Biochemist: The target is bacterial epoxyqueuosine reductase QueH: MAEKELLLHCCCAPCLIAPFYKLKAEGKELTAFWFNPNIHPLLEYQKRRDTLRDFAGKENIELLEQDEYGLMNFLQTTLKDINNRCQYCYETRLNAVAKTAKELCYSSFSTTMLYSKYQKHELIVDIALKMSAKYGIDFFYEDWRSLWWEGRKLAKEAGLYRQQYCGCIFSEEERYREQIQRDRPKENKDLSD

The starting minibinder is: QHRPKLNPEQKRVTERNVRRVLRRRRTLLRELQKAKKGERRAIRRQIRQDRRVLARLLEMLEQ

Structure prediction before any mutation:
Amino acid sequence: MAEKELLLHCCCAPCLIAPFYKLKAEGKELTAFWFNPNIHPLLEYQKRRDTLRDFAGKENIELLEQDEYGLMNFLQTTLKDINNRCQYCYETRLNAVAKTAKELCYSSFSTTMLYSKYQKHELIVDIALKMSAKYGIDFFYEDWRSLWWEGRKLAKEAGLYRQQYCGCIFSEEERYREQIQRDRPKENKDLSD
Amino acid sequence: QHRPKLNPEQKRVTERNVRRVLRRRRTLLRELQKAKKGERRAIRRQIRQDRRVLARLLEMLEQ
Repeated sequence: MAEKELLLHCCCAPCLIAPFYKLKAEGKELTAFWFNPNIHPLLEYQKRRDTLRDFAGKENIELLEQDEYGLMNFLQTTLKDINNRCQYCYETRLNAVAKTAKELCYSSFSTTMLYSKYQKHELIVDIALKMSAKYGIDFFYEDWRSLWWEGRKLAKEAGLYRQQYCGCIFSEEERYREQIQRDRPKENKDLSD
Repeated sequence: QHRPKLNPEQKRVTERNVRRVLRRRRTLLRELQKAKKGERRAIRRQIRQDRRVLARLLEMLEQ
């Protein structure tokens, strides 16, 4: 019965694999939690979700899902201030995992976003501590960024789908910005950038 | 700027988070004592990061 120690929000399987093995080696039980309405478009969302399902199944990790594709809500909220959209994405996911952990009587919550060297680590921590206080549920903090290269190697060896951008449609556009500019018709002032 | 004060339940949770970070610090200090030369920088970085998290928690406890 691993069932109530840690509810771990998972942004993707490649972000879970190294923290999972570290926690397992320490004898810590976890339940994985999928809720990533920030991932677009739909086929990318499905690919990341399905990769996590497969990995969790193979490793006998209990997986809870809030299976929600959230493009429209994301746009309605973030278009006002695209440059600060990461705040919304972190708040949405951290609010959900903290709330779920409290409601289902987990001792604590955390997130695999703490594994990423490219995420805004301090902002994630600040929001998580706020959600911990809000819902009365302990935040299990650990800095997994030192596992970055180990996790990339493990993900490759396990054959996990490895994503090309953070997850949202704006990050997809940013990732391919150079290719988009190369393909744009030459000079056109009626394109209001 | 306008940070709401913690109610008693929120304060207790925040204090538990403080204790968790302090226990982790003790573990990291033990690991540092046993660490090989090439491992010490990474462990010290983790200790510094935990100190920053602790500072945030203590700030939350002050009203």

Structural biologist: None of these binders has been made or assayed, so all structures and binding effects are predictions.

Biochemist: What do Arg56Leu and Leu57Tyr do in the binder's second helix?

Structural biologist: The mutant ranks far worse than the start. Arg56 formed a salt bridge with target Asp126, and both residues lay against target Leu129. Now no reliable binding arrangement emerges; lost charge or added bulk could be responsible.

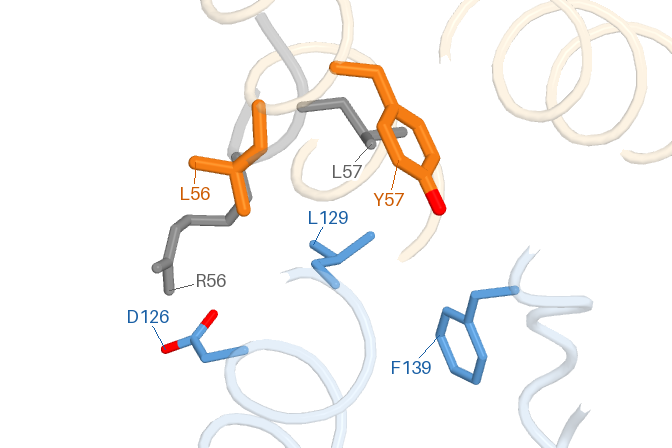
Arg56Leu and Leu57Tyr near target Asp126, Leu129 and Phe139, with old side chains gray, new ones orange and target residues blue. Dashes in these pictures mark polar contacts in a single prediction; some don't hold up in repeat predictions, and the text doesn't count them.

Biochemist: And Val13Ile with Val53Ile, one in each helix?

Structural biologist: That ranks worse, with no dependable docking. The valines rested on target Gly136 and Tyr141 respectively, so one site or both may lack room for another carbon.

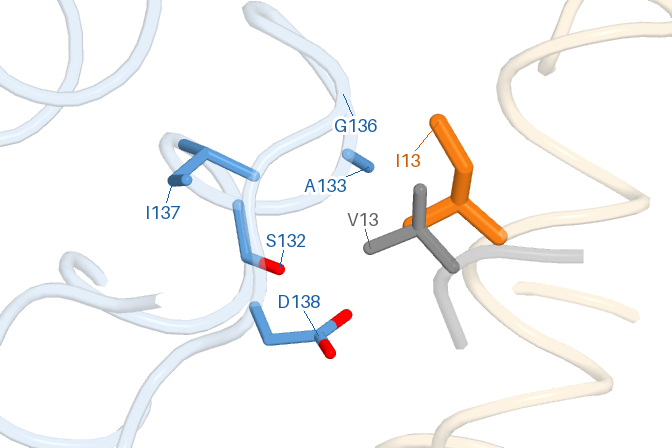
Val13Ile near target Ala133, Gly136 and Ile137.

Biochemist: What about Glu9Thr and Asn17Asp in the first helix?

Structural biologist: They are predicted to be tolerated, ranking level with the start, which stays. However, the binder sits differently. Glu9 only grazed the target, while Asn17 hydrogen-bonded to target Ser132 and the Phe139 backbone. Neither replacement holds a contact, and the contacts don't explain the tie.

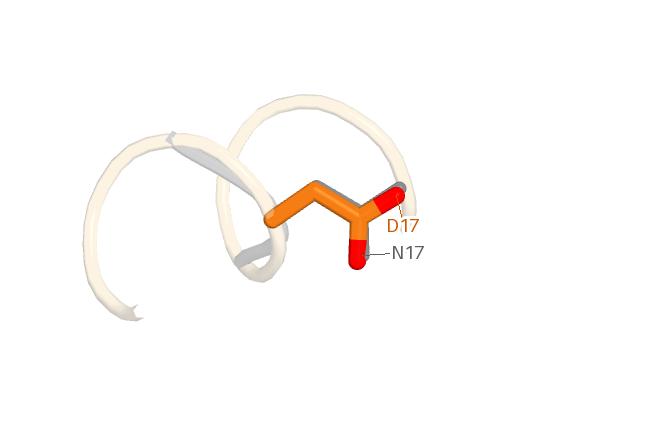
Asn17Asp, with the old binder laid onto the new pose and no target residue close enough to draw.

Biochemist: How do Arg20Asn and Leu29Glu fare in that helix?

Structural biologist: Predicted affinity increases greatly, making this the best design so far. Arg20 paired with target Asp138 and lay against target Phe140; Asn20 merely brushes Asp138. Position 29 has no lasting contact either way. The contacts don't account for the gain, and neither change can be credited alone.

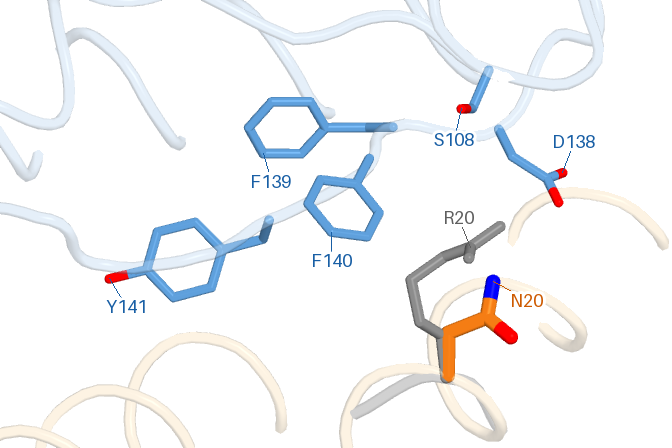
Arg20Asn near target Asp138, Phe139 and Phe140.

Biochemist: Building on that, Val53Thr and Leu57Ile in the second helix?

Structural biologist: The mutant scores far below it. The positions still touch target Tyr141 and Leu129 respectively, but a polar hydroxyl or altered branching may fit poorly there. Binder Glu9 also loses a salt bridge to target Lys102, and binder Arg52 nears the like-charged target Arg145.

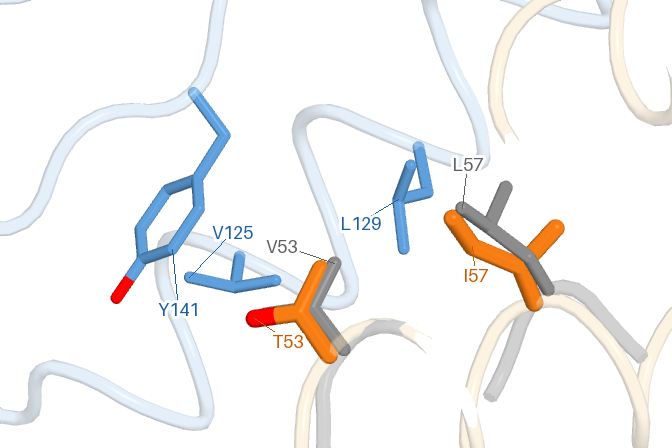
Val53Thr and Leu57Ile beside target Val125, Leu129 and Tyr141.

Biochemist: What happens with Arg24Leu in the first helix and Gln46Ala in the second?

Structural biologist: This is expected to be a stronger binder, and both changes carry forward. Arg24 lay against target Glu142, whereas Leu24 meets target Tyr141, plausibly giving its ring a nonpolar partner. Ala46 gives up only glancing contacts with target Asp143 and Ser146.

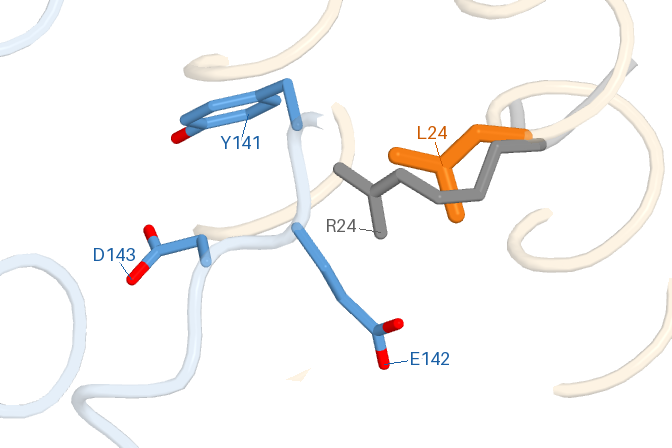
Arg24Leu beside target Tyr141, Glu142 and Asp143.

Biochemist: And Lys11Val in the first helix with Gln49Ala in the second?

Structural biologist: The pair ranks better and becomes the best design so far. Position 11 stays off the target. Gln49 hydrogen-bonded to target Glu122 and touched Tyr141 and Asp143; alanine keeps just the Asp143 contact. A small, helix-favoring residue may suit this spot, though its share is uncertain.

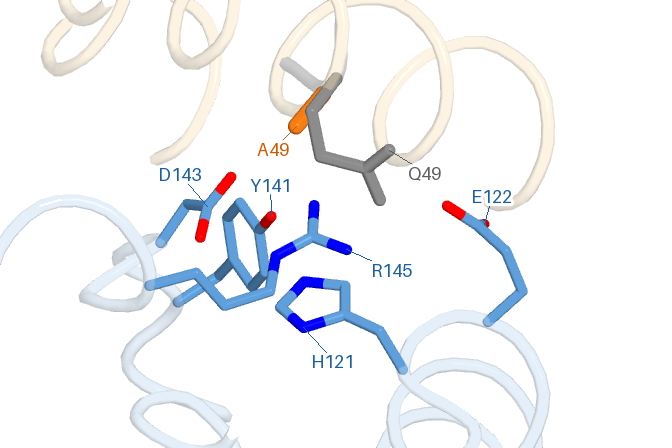
Gln49Ala near target Glu122, Tyr141 and Asp143.

Biochemist: What about Leu24Arg with Arg56Ile?

Structural biologist: Predicted affinity decreases sharply. Arg24 trades leucine's packing on target Tyr141 for a hydrogen bond to its backbone and a salt bridge to target Glu142. Ile56 touches target Leu129 but cannot replace the bridge to Asp126, and binder Val13 leaves target Ile137. The new contacts apparently don't repay those losses.

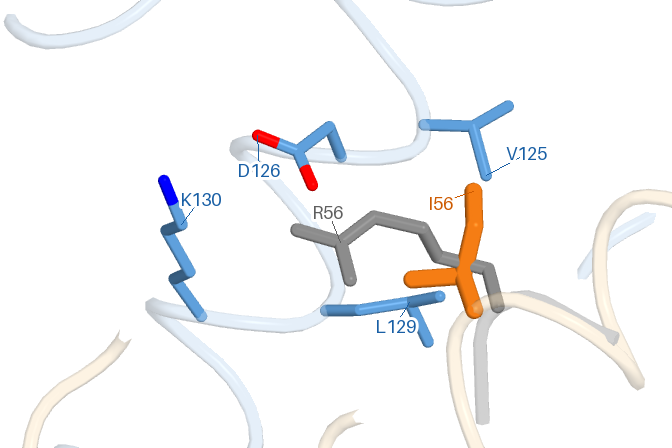
Arg56Ile near target Val125, Asp126 and Leu129.

Biochemist: And Leu24Arg with Thr27Arg, a helical turn along?

Structural biologist: That ranks far worse. Arg24 again leaves target Tyr141 for Glu142, and position 27, previously free, skims target Glu26. Binder Ala49 gains Tyr141, but binder Val13 and Val53 lose target Ile137 and Val125, suggesting looser nonpolar packing.

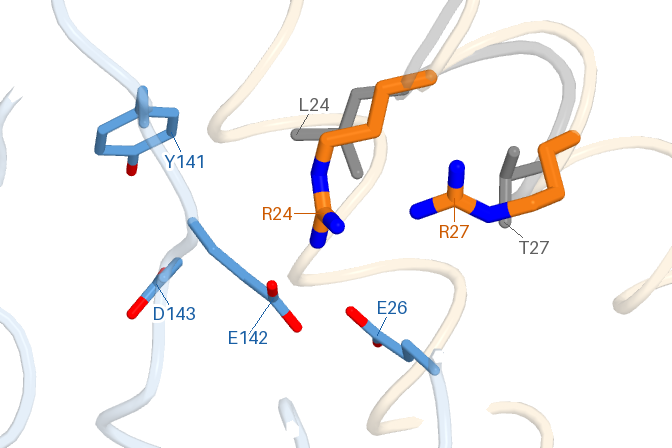
Leu24Arg and Thr27Arg near target Glu26, Tyr141 and Glu142.

Biochemist: How about Asn20Leu in the first helix and Arg52Leu in the second?

Structural biologist: The mutant is expected to be a much weaker binder, and its placement is uncertain. In the best design so far, Asn20 hydrogen-bonds to target Asp138, and Arg52 pairs with target Glu122 despite nearby Arg145. Leucine can do neither, which may explain the drop.

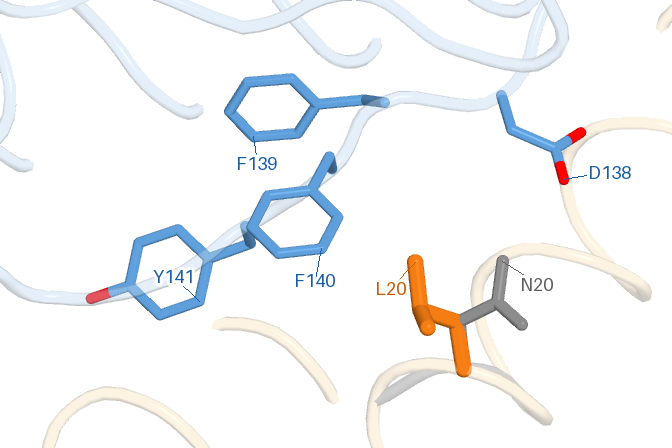
Asn20Leu near target Asp138 and Phe140, with the mutant laid onto the earlier design's pose.

Biochemist: What do Thr27Arg and, in the second helix, Asp50Asn do?

Structural biologist: They are predicted to be very damaging. Position 27 makes no stable contact, and position 50 loses its light touch on target Tyr141. The binder shifts, losing Asn20's hydrogen bond to target Asp138 and Arg56's packing against target Asp126, so the harm may be indirect.

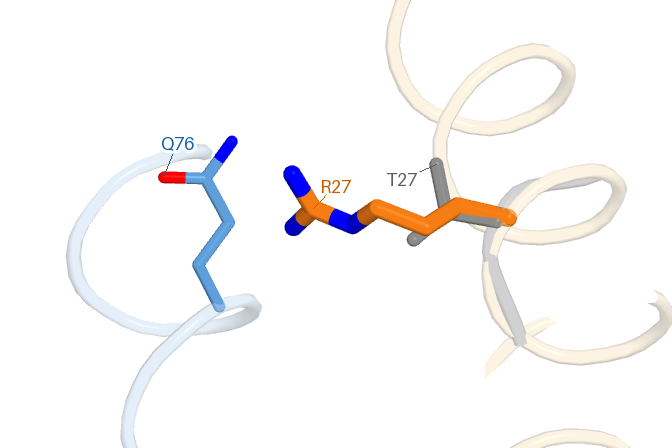
Thr27Arg near target Gln76, with the old binder laid onto the new pose.

Biochemist: And Thr27Arg with Arg25Asp, both in the first helix?

Structural biologist: Predicted affinity is essentially unchanged, so neither is kept. Position 25 remains off the target. Arg27 gains salt bridges to target Glu26 and Glu142, perhaps offset by repulsion from target Lys22. Arginine here is therefore not always costly.

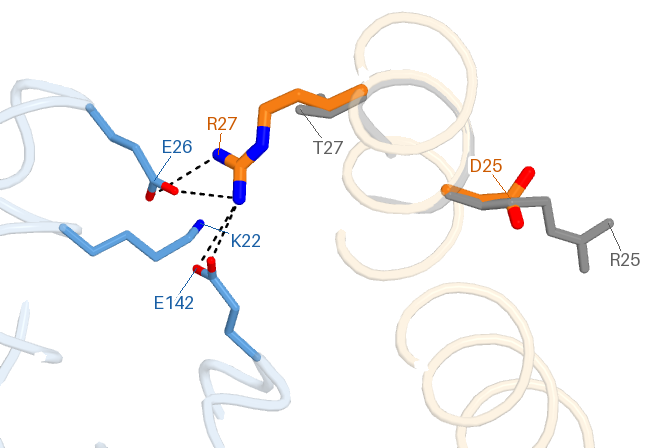
Thr27Arg and Arg25Asp, with target Lys22, Glu26 and Glu142.

Biochemist: What about Leu24Arg with Lys36Ser in the binder's loop?

Structural biologist: It scores below the best design so far. Position 36 engages nothing either way. Arg24 swaps target Tyr141 for Glu142 and approaches the positive Lys22. Binder Ala49 picks up Tyr141, while binder Val53 loses target Val125. Three setbacks sharing Leu24Arg suggest leucine is preferable, although each includes another change.

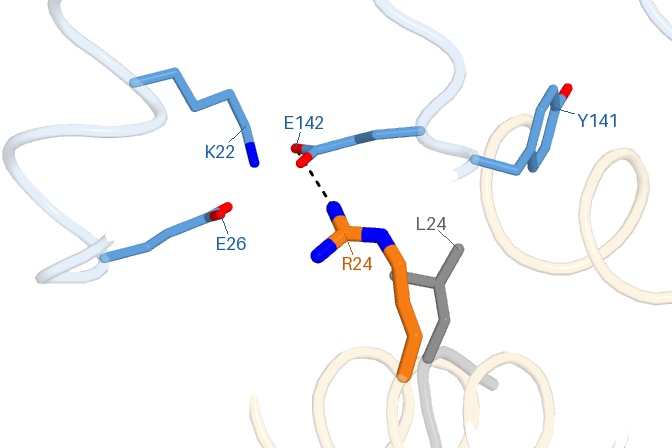
Leu24Arg near target Lys22, Tyr141 and Glu142.

Biochemist: And Gln10Met in the first helix with Leu57Val?

Structural biologist: This ranks worse. The positions keep their respective target partners, Ala133 and Leu129, and binder Val13 adds target Asp138. The contacts offer no clear reason, though valine is shorter than leucine and less comfortable in a helix.

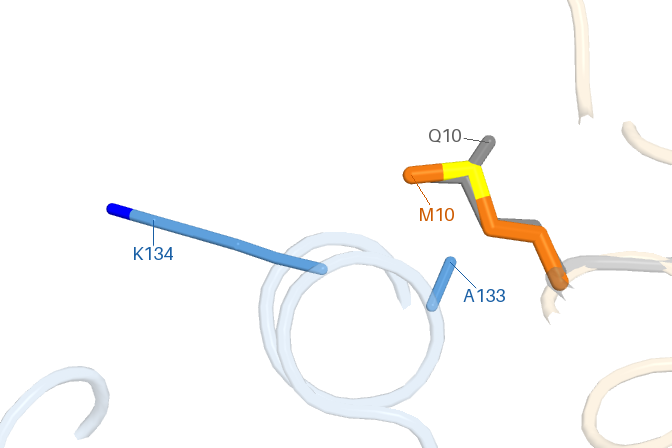
Gln10Met beside target Ala133 and Lys134.

Biochemist: How do Ala49Lys and Arg56Val fare?

Structural biologist: Predicted affinity falls steeply, and no convincing complex forms. Lysine may crowd the spot where Ala49 met target Asp143, and valine cannot keep Arg56's salt bridge with target Asp126.

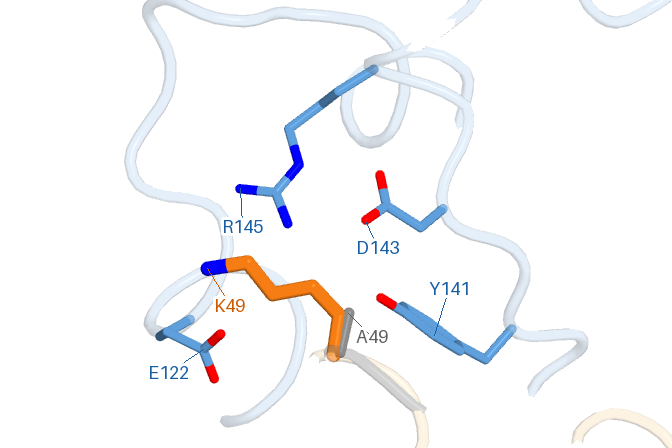
Ala49Lys near target Glu122, Asp143 and Arg145, with the mutant laid onto the earlier design's pose.

Biochemist: And Ala49Lys with Ala46Glu?

Structural biologist: That also ranks far worse, without a trustworthy placement. Both alanines sat by target Asp143, Ala46 only just touching. Glutamate could repel that acid, while a second setback with Lys49 hints that nearby acids don't make up for its length.

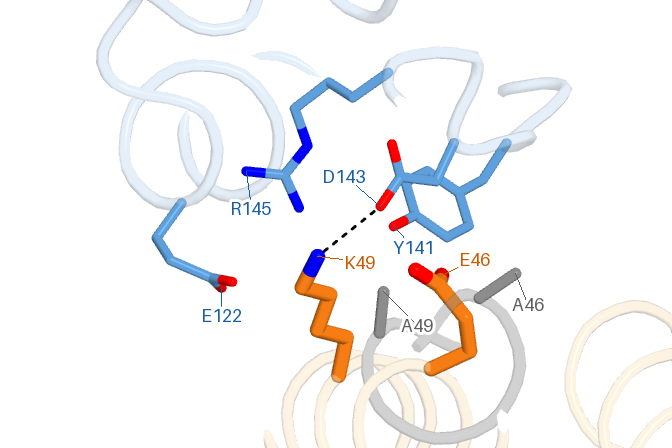
Ala49Lys and Ala46Glu near target Glu122, Asp143 and Arg145.

Biochemist: What about Arg45Lys and Val53Leu in the second helix?

Structural biologist: They are predicted to be strongly damaging, leaving the binding mode unresolved. Arg45 only brushed target Asp143, and lysine keeps its charge. Val53, nestled against target Val125 and Tyr141, is the likelier culprit, as leucine may be too large.

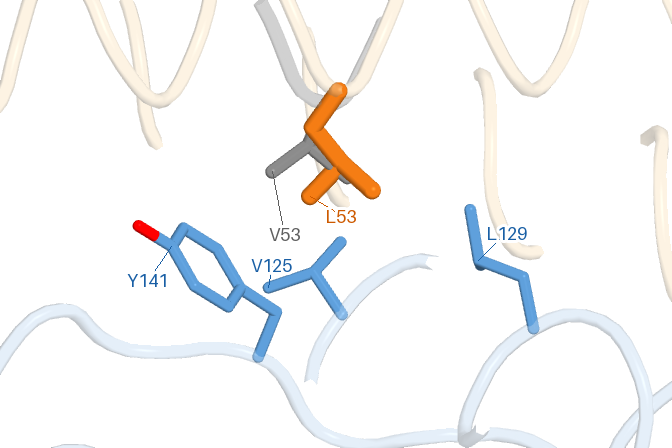
Val53Leu beside target Val125, Leu129 and Tyr141.

Biochemist: Which design is best overall?

Structural biologist: The one carrying Lys11Val, Arg20Asn, Arg24Leu, Leu29Glu, Gln46Ala and Gln49Ala. It ranks far above the start, with a confidently predicted interface: QHRPKLNPEQVRVTERNVRNVLRLRRTLERELQKAKKGERRAIRRAIRADRRVLARLLEMLEQ

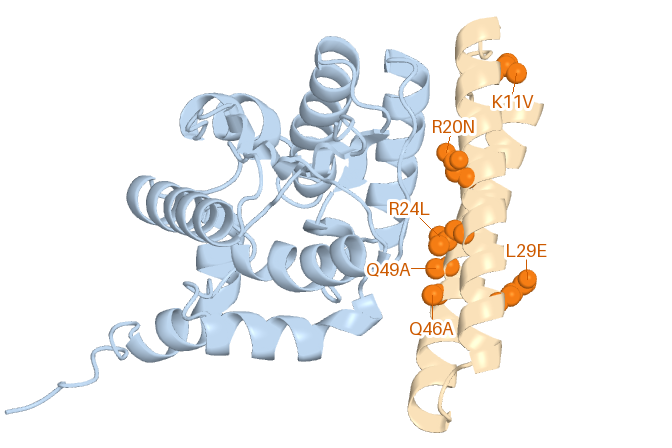
The final complex, with the target pale blue, the binder pale orange and side chains that differ from the start as orange spheres.

Biochemist: What does this target want from a binder?

Structural biologist: The predictions favor compact nonpolar packing flanked by polar partners, though paired changes leave individual contributions uncertain. On the binder's first helix, Gln10 meets target Ala133, Val13 fits against target Gly136 and Ile137, and Leu24 covers target Tyr141. Binder Arg16 and Asn20 engage target Asp138, while binder Asn17 hydrogen-bonds to target Ser132 and the Phe139 backbone.

On the second helix, they favor small Ala49 by target Asp143, Val53 against target Val125 and Tyr141, and Leu57 and Met60 over target Leu129. Binder Arg52 and Arg56 supply positive charge for target Glu122 and Asp126.

They argue against arginine at binder position 24, lysine at 49, nonpolar replacements at 20, 52 or 56, and reshaping Val13, Val53 or Leu57. An extra salt bridge alone does not ensure higher predicted affinity.